# Fitting a minibinder to DNA-3-methyladenine glycosylase I

This site on DNA-3-methyladenine glycosylase I, a DNA repair enzyme from Ligilactobacillus, posed a mixed chemical problem. Lysines and arginines lay among hydrophobic side chains and loops with exposed backbone, so a partner had to accommodate charge, nonpolar surface and hydrogen-bonding groups together. Every structure here was computed, and each effect on binding reflects a calculated assessment of the interface, not an experiment.

Target sequence: MKCPWVYGAKQNLVKYHDKIWCKETHDENEMFRRLCLLIFQCGLKWQMILDKQEVLERIFYHFNPEKIVSIAMCDTYFTEYVTGSINNRKKIRAIIHNAETLIKLHEQGIYLKDLVWDCSNHRVIDHHWQHVEEIPNQTELSKQLTKKLRMAGFHFIGPKNMYVYLQMVGVLNDHLIYCESR

Starting binder: QKELIKLIIKILKYIADIYQDLLDKLNGDDDDDDGDGEYNPEQQAIQEFLDFLLEIIPILKKILEQQ

The predicted pose of the binder on its target:
Amino acid sequence: MKCPWVYGAKQNLVKYHDKIWCKETHDENEMFRRLCLLIFQCGLKWQMILDKQEVLERIFYHFNPEKIVSIAMCDTYFTEYVTGSINNRKKIRAIIHNAETLIKLHEQGIYLKDLVWDCSNHRVIDHHWQHVEEIPNQTELSKQLTKKLRMAGFHFIGPKNMYVYLQMVGVLNDHLIYCESR
Amino acid sequence: QKELIKLIIKILKYIADIYQDLLDKLNGDDDDDDGDGEYNPEQQAIQEFLDFLLEIIPILKKILEQQ
Repeated sequence: MKCPWVYGAKQNLVKYHDKIWCKETHDENEMFRRLCLLIFQCGLKWQMILDKQEVLERIFYHFNPEKIVSIAMCDTYFTEYVTGSINNRKKIRAIIHNAETLIKLHEQGIYLKDLVWDCSNHRVIDHHWQHVEEIPNQTELSKQLTKKLRMAGFHFIGPKNMYVYLQMVGVLNDHLIYCESR
Repeated sequence: QKELIKLIIKILKYIADIYQDLLDKLNGDDDDDDGDGEYNPEQQAIQEFLDFLLEIIPILKKILEQQ
């Protein structure tokens, strides 16, 4: 059996549930890529982001921070409307800003993966949820992560989207107790 | 015919810019927008309509090129 929210879903959402959601990663590049996708998702259905993911990855050079910043400084690439993208000015500016922030942090020997995983003492948190209704939309942990990433200079960061981010990078295992993707 | 298509493209770009301004209001006015991530049906609908407009413009440009 799987979590209830994937039954009747498109294949890309089922694949996301099975392979990415609540599966731990400590890879700096993957964690930044997922943060960028989450920022595009804010206020929208996740299905929309998954449907656009190939185009978004292409437009933003797989969310490589050095490429994003270099291109943003030198031309109008990110100011033009692109078919299949999200085309949200504030979200695009936030992603460019966060790429700049990440580069500066790396120059200081500070890494996104450590900022995030330090919050759980590098442990996966599994509450063994039985029902989706038990899963919160924010916690003291997501508020702590919000404060930490804001202090580090990241934009478009809030307690609710940081809860989702903790799921996306696998600090939380919120797969229900019977889910075969645990 | 060409002038009508060019006018339609201009109108669609103008409408797209209006929808961008609506998205800016929904995402907050400052650089420190917290992006709290809660689903917003109004933002979703505006984004879907903006996507639709931006799919039409390349089609009209191709028709304009074909004479």

The 67-residue binder had two helices joined by an acidic loop. Its first helix lay against the target's Tyr81 and Arg89, its loop passed the target's Lys90 and Lys160, and its second helix met the target's Leu44, Met48 and Lys52. Each mutant was compared with the baseline, the best design up to that point.

## Aspartate 29 to glutamate, tyrosine 39 to lysine, aspartate 51 to glutamate, leucine 54 to isoleucine

This mutant ranked far lower, and the starting design remained the baseline. It could not be placed reliably, leaving the cause unresolved. One suspect was the loop's Tyr39, whose replacement would bring a positive charge to where its ring had rested on the target's Leu44 and Lys45.

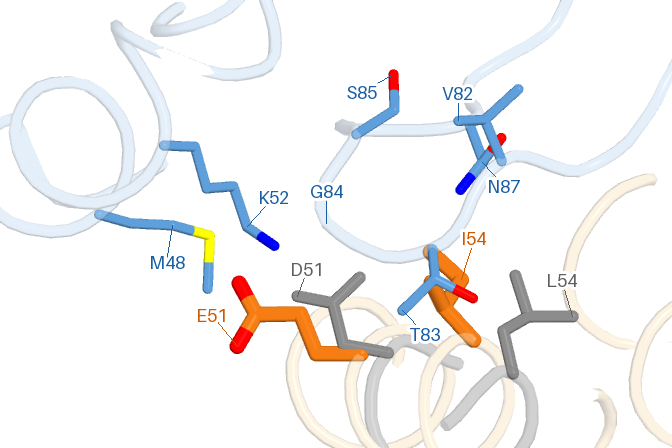
Leucine 54 to isoleucine and aspartate 51 to glutamate, overlaid on the earlier pose near the target's Lys52 and Asn87, with old side chains gray, new ones orange and target residues blue. These views use one predicted model apiece and draw its polar contacts as dashes; the discussion ignores those that don't recur across predictions.

## Aspartate 31 to phenylalanine, glutamine 43 to glutamate, glutamine 47 to tyrosine, glutamate 48 to serine

These substitutions ranked lower and were dropped. On the second helix, Glu43 turned a hydrogen bond with the target's Lys91 into a salt bridge, and Tyr47 bonded to the backbone of the target's Ser85 and Asn87. The loop's Phe31 reached the target's His155. Those gains left the decline unexplained, although the binder's Asp36 lost its hydrogen bond to the target's Lys160 backbone.

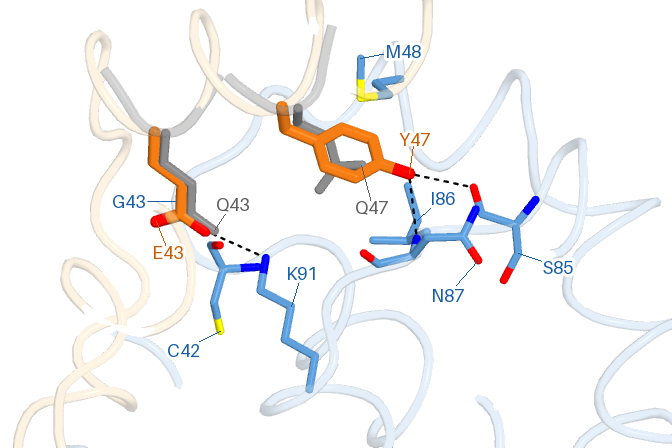
Glutamine 47 to tyrosine and glutamine 43 to glutamate, with the target's Met48, Ile86 and Lys91.

## Aspartate 31 to threonine, glycine 35 to proline, aspartate 51 to tyrosine, proline 58 to glutamine

The mutant ranked below the baseline. The loop's new Pro35 lay along the target's Phe156, Ile157 and Gly158. On the second helix, Tyr51 spread across the target's Met48 and Ile86 but gave up aspartate's salt bridge to the target's Lys52. That charge pair may have been worth more than the added packing, though nothing isolated it.

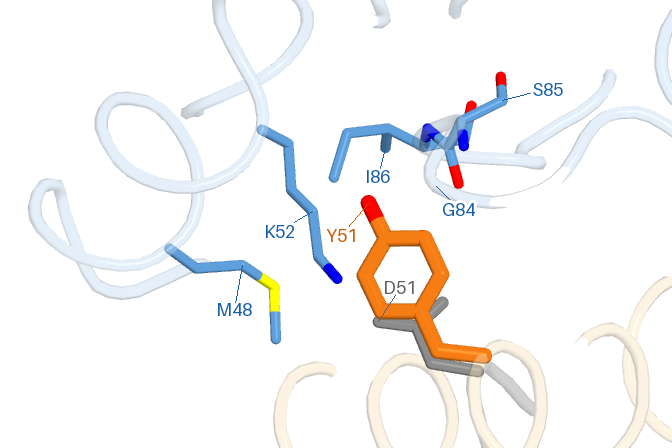
Aspartate 51 to tyrosine, with the target's Met48, Lys52 and Ile86.

## Glutamine 47 to tyrosine

On its own, this substitution ranked lower. The ring touched the same target residues as glutamine had, Leu44, Met48 and Ile86, while the binder's Gln20 and Asp21 lost their hold on the target's Arg89. Extra bulk on the second helix may have shifted how the first one sat.

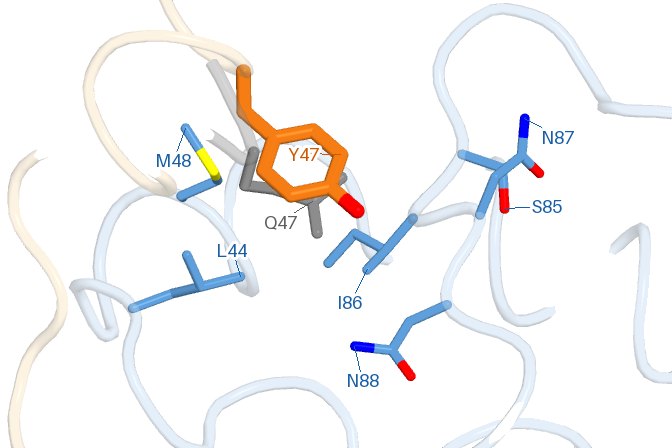
Glutamine 47 to tyrosine, beside the target's Leu44, Met48 and Ile86.

## Leucine 54 to threonine

The ranking hardly moved, and leucine stayed. The smaller threonine lost contact with the target's Asn87 but still met its Tyr81 and bonded to its Thr83. That hydrogen bond came from the second helix's backbone, which may explain the tolerance.

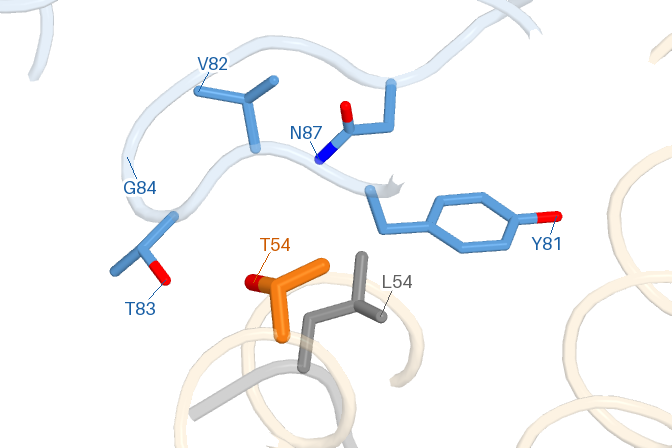
Leucine 54 to threonine, near the target's Tyr81, Thr83 and Asn87.

## Proline 58 to lysine

This mutant ranked level with the baseline and was not kept. Late in the second helix, proline had only grazed the target's Thr83. Lysine leaned on it more fully but formed no salt bridge, suggesting a peripheral position.

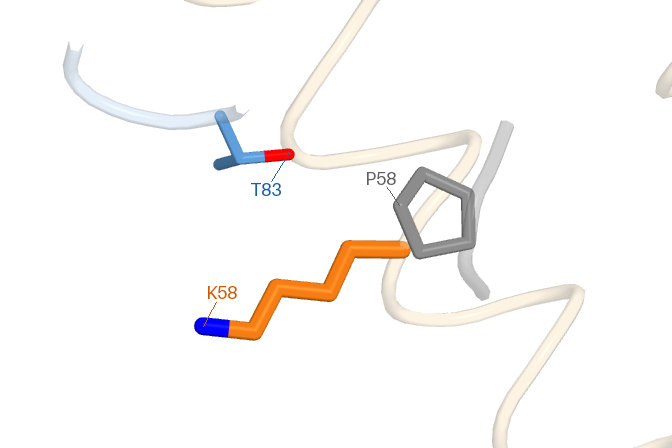
Proline 58 to lysine, beside the target's Thr83.

## Aspartate 21 to proline, aspartate 30 to glycine, glutamine 44 to leucine, leucine 50 to asparagine

The ranking fell steeply, and no dependable complex emerged. Proline at 21 removed the partner of a salt bridge with the target's Arg89 and could have distorted the first helix. On the second helix, leucine could not reproduce Gln44's side-chain hydrogen bond to the target's Lys45 backbone. Either might have contributed.

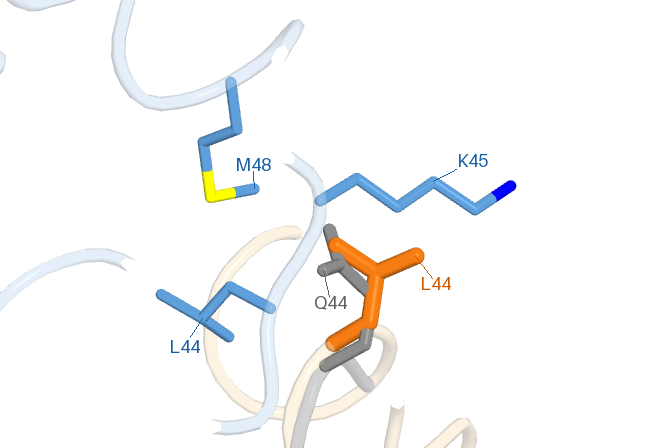
Glutamine 44 to leucine, with the target's Leu44, Lys45 and Met48.

## Leucine 23 to histidine, asparagine 27 to threonine, aspartate 51 to leucine, proline 58 to histidine

This set ranked far below the baseline, with its position on the target uncertain. The loop's Asn27 had bonded to the target's Asn88, and the second helix's Asp51 had paired with the target's Lys52. Leucine could not supply that charge, but the other substitutions prevented a firm attribution.

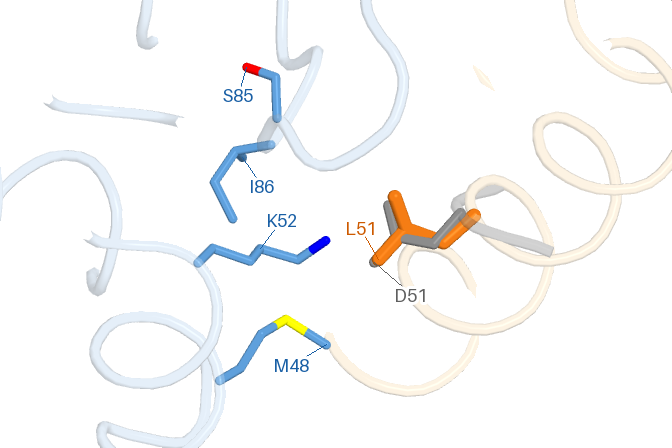
Aspartate 51 to leucine, overlaid on the earlier pose near the target's Met48 and Lys52.

## Alanine 16 to leucine, aspartate 36 to glutamate, tyrosine 39 to glutamine, leucine 54 to threonine

Together these ranked about the same, so the baseline stood. In the loop, the longer Glu36 formed a salt bridge with the target's Lys160, and Gln39 preserved tyrosine's packing against the target's Leu44 and Lys45. The binder's positions 16, 17, 20 and 54 all let go of the target's Tyr81, so gains and losses may have cancelled.

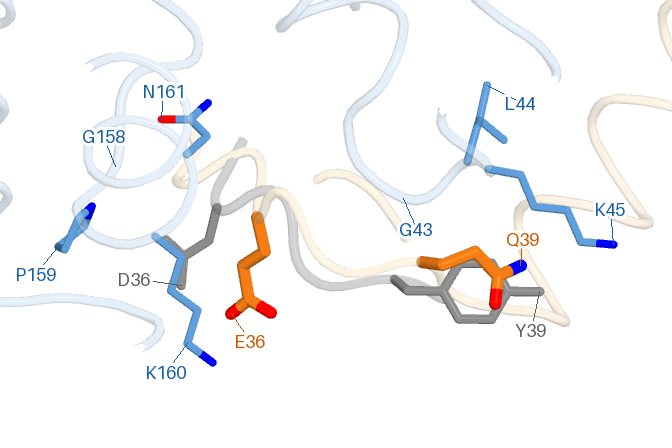
Aspartate 36 to glutamate and tyrosine 39 to glutamine, with the target's Leu44, Lys45 and Lys160.

## Alanine 16 to threonine, glutamine 20 to phenylalanine, aspartate 24 to glycine, aspartate 33 to glutamate

A lower ranking ruled this mutant out. On the first helix, Phe20 still packed against the target's Tyr81 but lacked glutamine's hydrogen bonds to the backbone of the target's Asn87 and Arg89. Gly24 lost aspartate's salt bridge to that arginine and most contact with the target's Lys90. Stripping these polar partners, and putting glycine in a helix, were plausible costs.

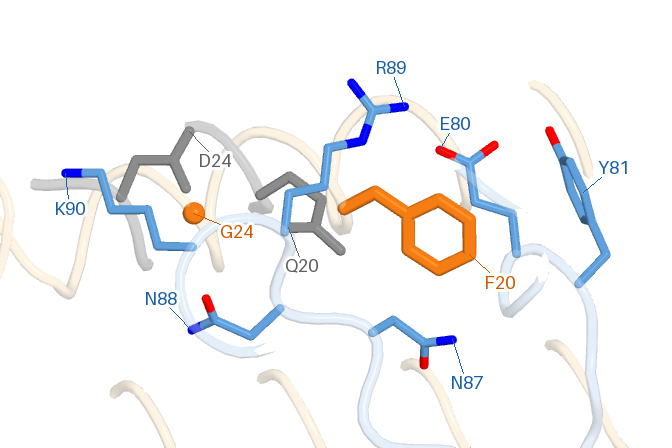
Glutamine 20 to phenylalanine and aspartate 24 to glycine, with the target's Tyr81, Arg89 and Lys90.

## Asparagine 27 to threonine

This substitution ranked higher and became the baseline. At the start of the loop, threonine kept asparagine's hydrogen bond to the target's Asn88 and its contact with Phe156. It added packing against the target's Lys90 and Lys91, and its backbone bonded to Lys90. A hydroxyl beside a methyl group apparently suited a niche lined by an amide, a ring and lysine stems. The same substitution had been part of a much poorer mutant, where its companions probably masked it.

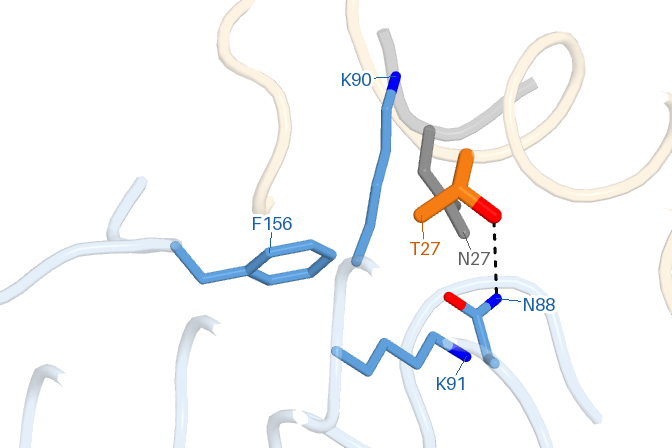
Asparagine 27 to threonine, among the target's Asn88, Lys90, Lys91 and Phe156.

## Aspartate 30 to glutamate

Against the new baseline, the ranking was essentially unchanged. This loop aspartate had no consistent partner, and glutamate merely brushed the target's Arg150, so the extra length was not retained.

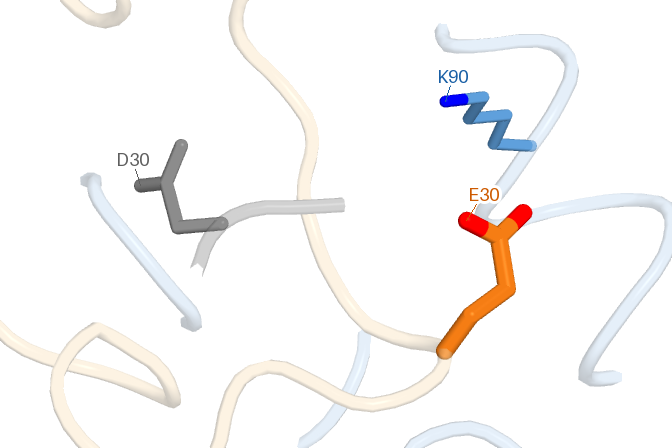
Aspartate 30 to glutamate, with the old binder overlaid on the new pose near the target's Lys90.

## Glutamate 38 to aspartate

The shorter acid ranked alongside the baseline, and glutamate stayed. Both formed a salt bridge from the loop to the target's Lys160, suggesting that this flexible lysine could accommodate either length.

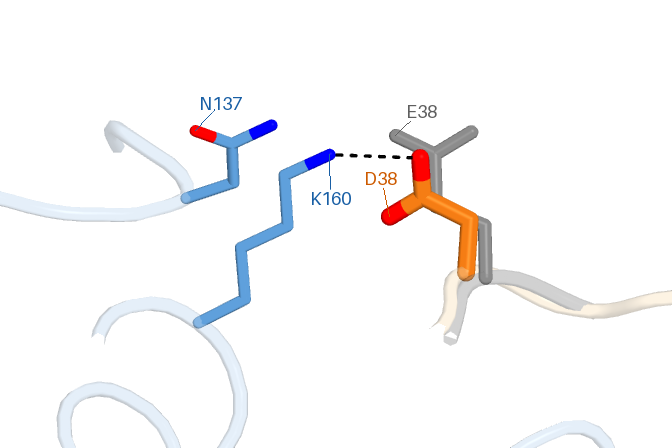
Glutamate 38 to aspartate, with the target's Asn137 and Lys160.

## Aspartate 21 to phenylalanine, leucine 23 to phenylalanine, glutamate 48 to alanine, leucine 54 to tyrosine

This combination ranked much lower and yielded no trustworthy placement. It crowded the helices with aromatic rings, one replacing the binder's Asp21, which had paired with the target's Arg89. Steric strain or the lost charge could have been responsible.

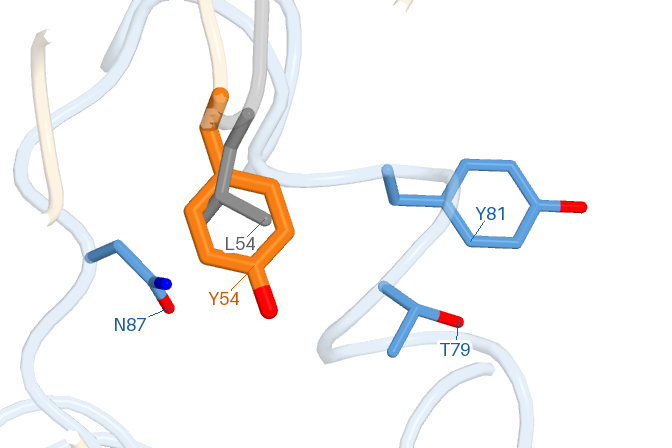
Leucine 54 to tyrosine, near the target's Thr79, Tyr81 and Asn87.

## Glycine 28 to proline, glycine 35 to proline, aspartate 36 to glycine, leucine 54 to tyrosine

The mutant ranked higher, and all four substitutions entered the baseline. In the loop, Pro28 met the target's Cys42 and Phe156, where glycine had made no lasting contact. Pro35 traded a backbone hydrogen bond with the target's Asn161 for packing along Phe156, Ile157 and Gly158. Gly36 surrendered aspartate's bonds to the target's Lys160 and Asn161, while Tyr54 kept leucine's packing partners, the target's Tyr81 and Asn87.

The prolines may have stiffened the loop while covering nonpolar surface, with glycine letting it turn. No single substitution could take the credit, and both Pro35 and Tyr54 had appeared in lower-ranking mutants.

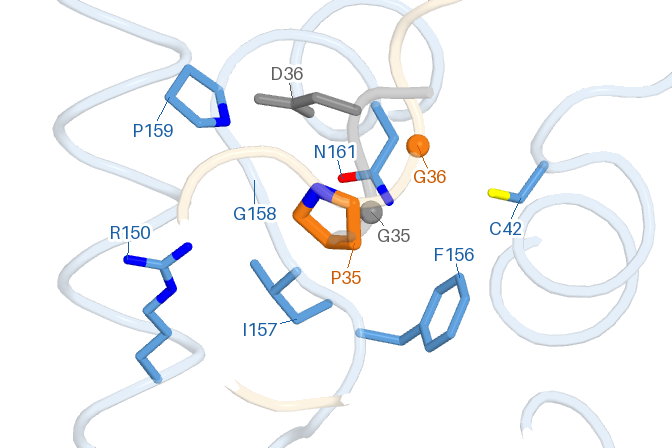
Glycine 35 to proline and aspartate 36 to glycine, along the target's Phe156, Ile157, Gly158 and Asn161.

## Proline 35 to tyrosine, glutamate 38 to arginine, tyrosine 39 to phenylalanine, glutamine 43 to arginine

These ranked lower and were discarded. The new rings largely preserved the old packing. However, the loop's Arg38 replaced a salt bridge with a like charge beside the target's Lys160, and the second helix's Arg43 replaced a hydrogen bond with a like charge beside the target's Lys91. Repulsion was the likeliest explanation.

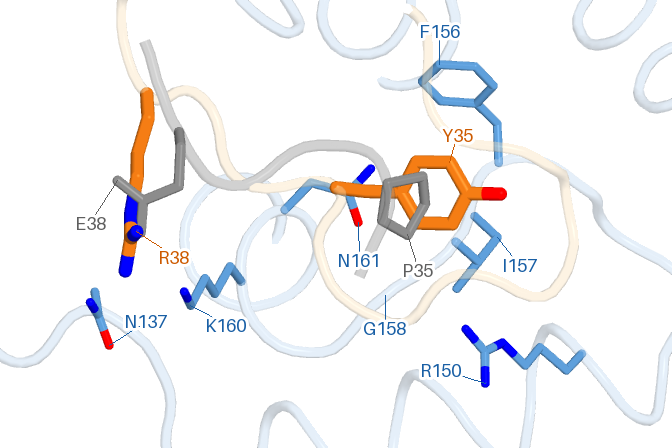
Proline 35 to tyrosine and glutamate 38 to arginine, with the target's Phe156, Ile157 and Lys160.

## Glycine 37 to phenylalanine

No real change in ranking followed, so glycine remained. It had scarcely reached the target's Lys160, whereas the ring rested on that lysine and on the target's Asn137. Covering such polar surface from the loop seemed to offer little.

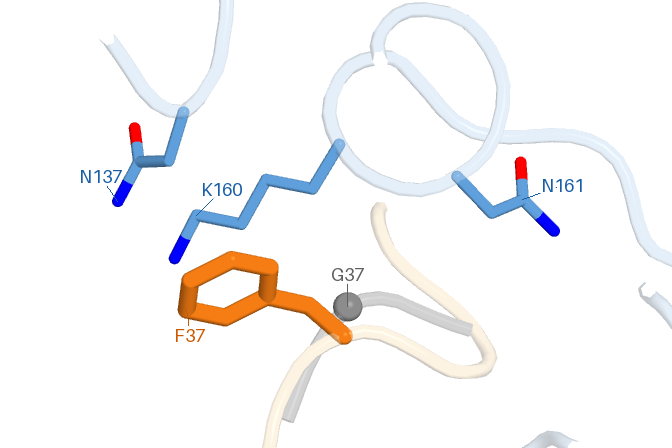
Glycine 37 to phenylalanine, beside the target's Asn137 and Lys160.

## Proline 28 to leucine, glutamate 38 to arginine, glutamine 47 to arginine, glutamate 48 to alanine

The ranking dropped sharply, and the complex could not be modelled with confidence. The substitutions removed a loop proline, reversed the charge facing the target's Lys160, and put arginine where the binder's Gln47 had met the target's Leu44, Met48 and Ile86. Added positive charge was again a suspect, though an unproven one.

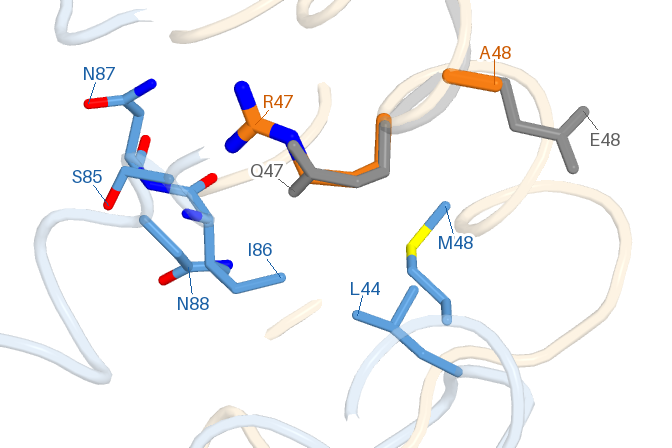
Glutamine 47 to arginine and glutamate 48 to alanine, overlaid on the earlier pose near the target's Leu44, Met48 and Ile86.

## The final design and what the predictions favored

The best design combined asparagine 27 to threonine, glycine 28 to proline, glycine 35 to proline, aspartate 36 to glycine and leucine 54 to tyrosine. It ranked far higher than the start, with a confidently predicted interface.

Final binder: QKELIKLIIKILKYIADIYQDLLDKLTPDDDDDDPGGEYNPEQQAIQEFLDFLYEIIPILKKILEQQ

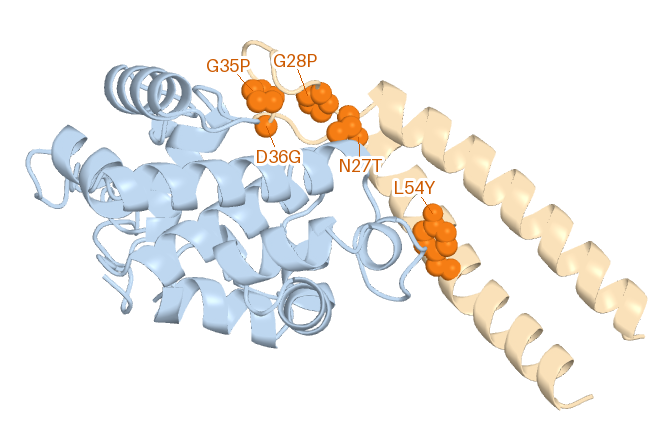
The whole final complex, with the target pale blue, the binder pale orange and side chains that differ from the start as orange spheres.

The predictions favored a binder whose acidic loop fitted compactly around the target's Phe156. The clearest preference was threonine at binder position 27, offering both a hydrogen bond and packing. Prolines at 28 and 35 were favored as part of a set with glycine at 36 and tyrosine at 54. Acids at 29, 38 and 51 met the target's Lys90, Lys160 and Lys52 respectively, and either acid served at 38.

On the binder's helices, glutamines at 20, 43, 44 and 47 combined packing with polar groups able to satisfy the target's loops. Binder positions 30, 37, 54 and 58 tolerated some variation. The things to avoid were tyrosine at 47 and, on the weaker evidence of combined mutants, positive charges facing the target's lysines, replacement of the binder's Asp21 or Asp51, and loss of its polar side chains at 20 and 24.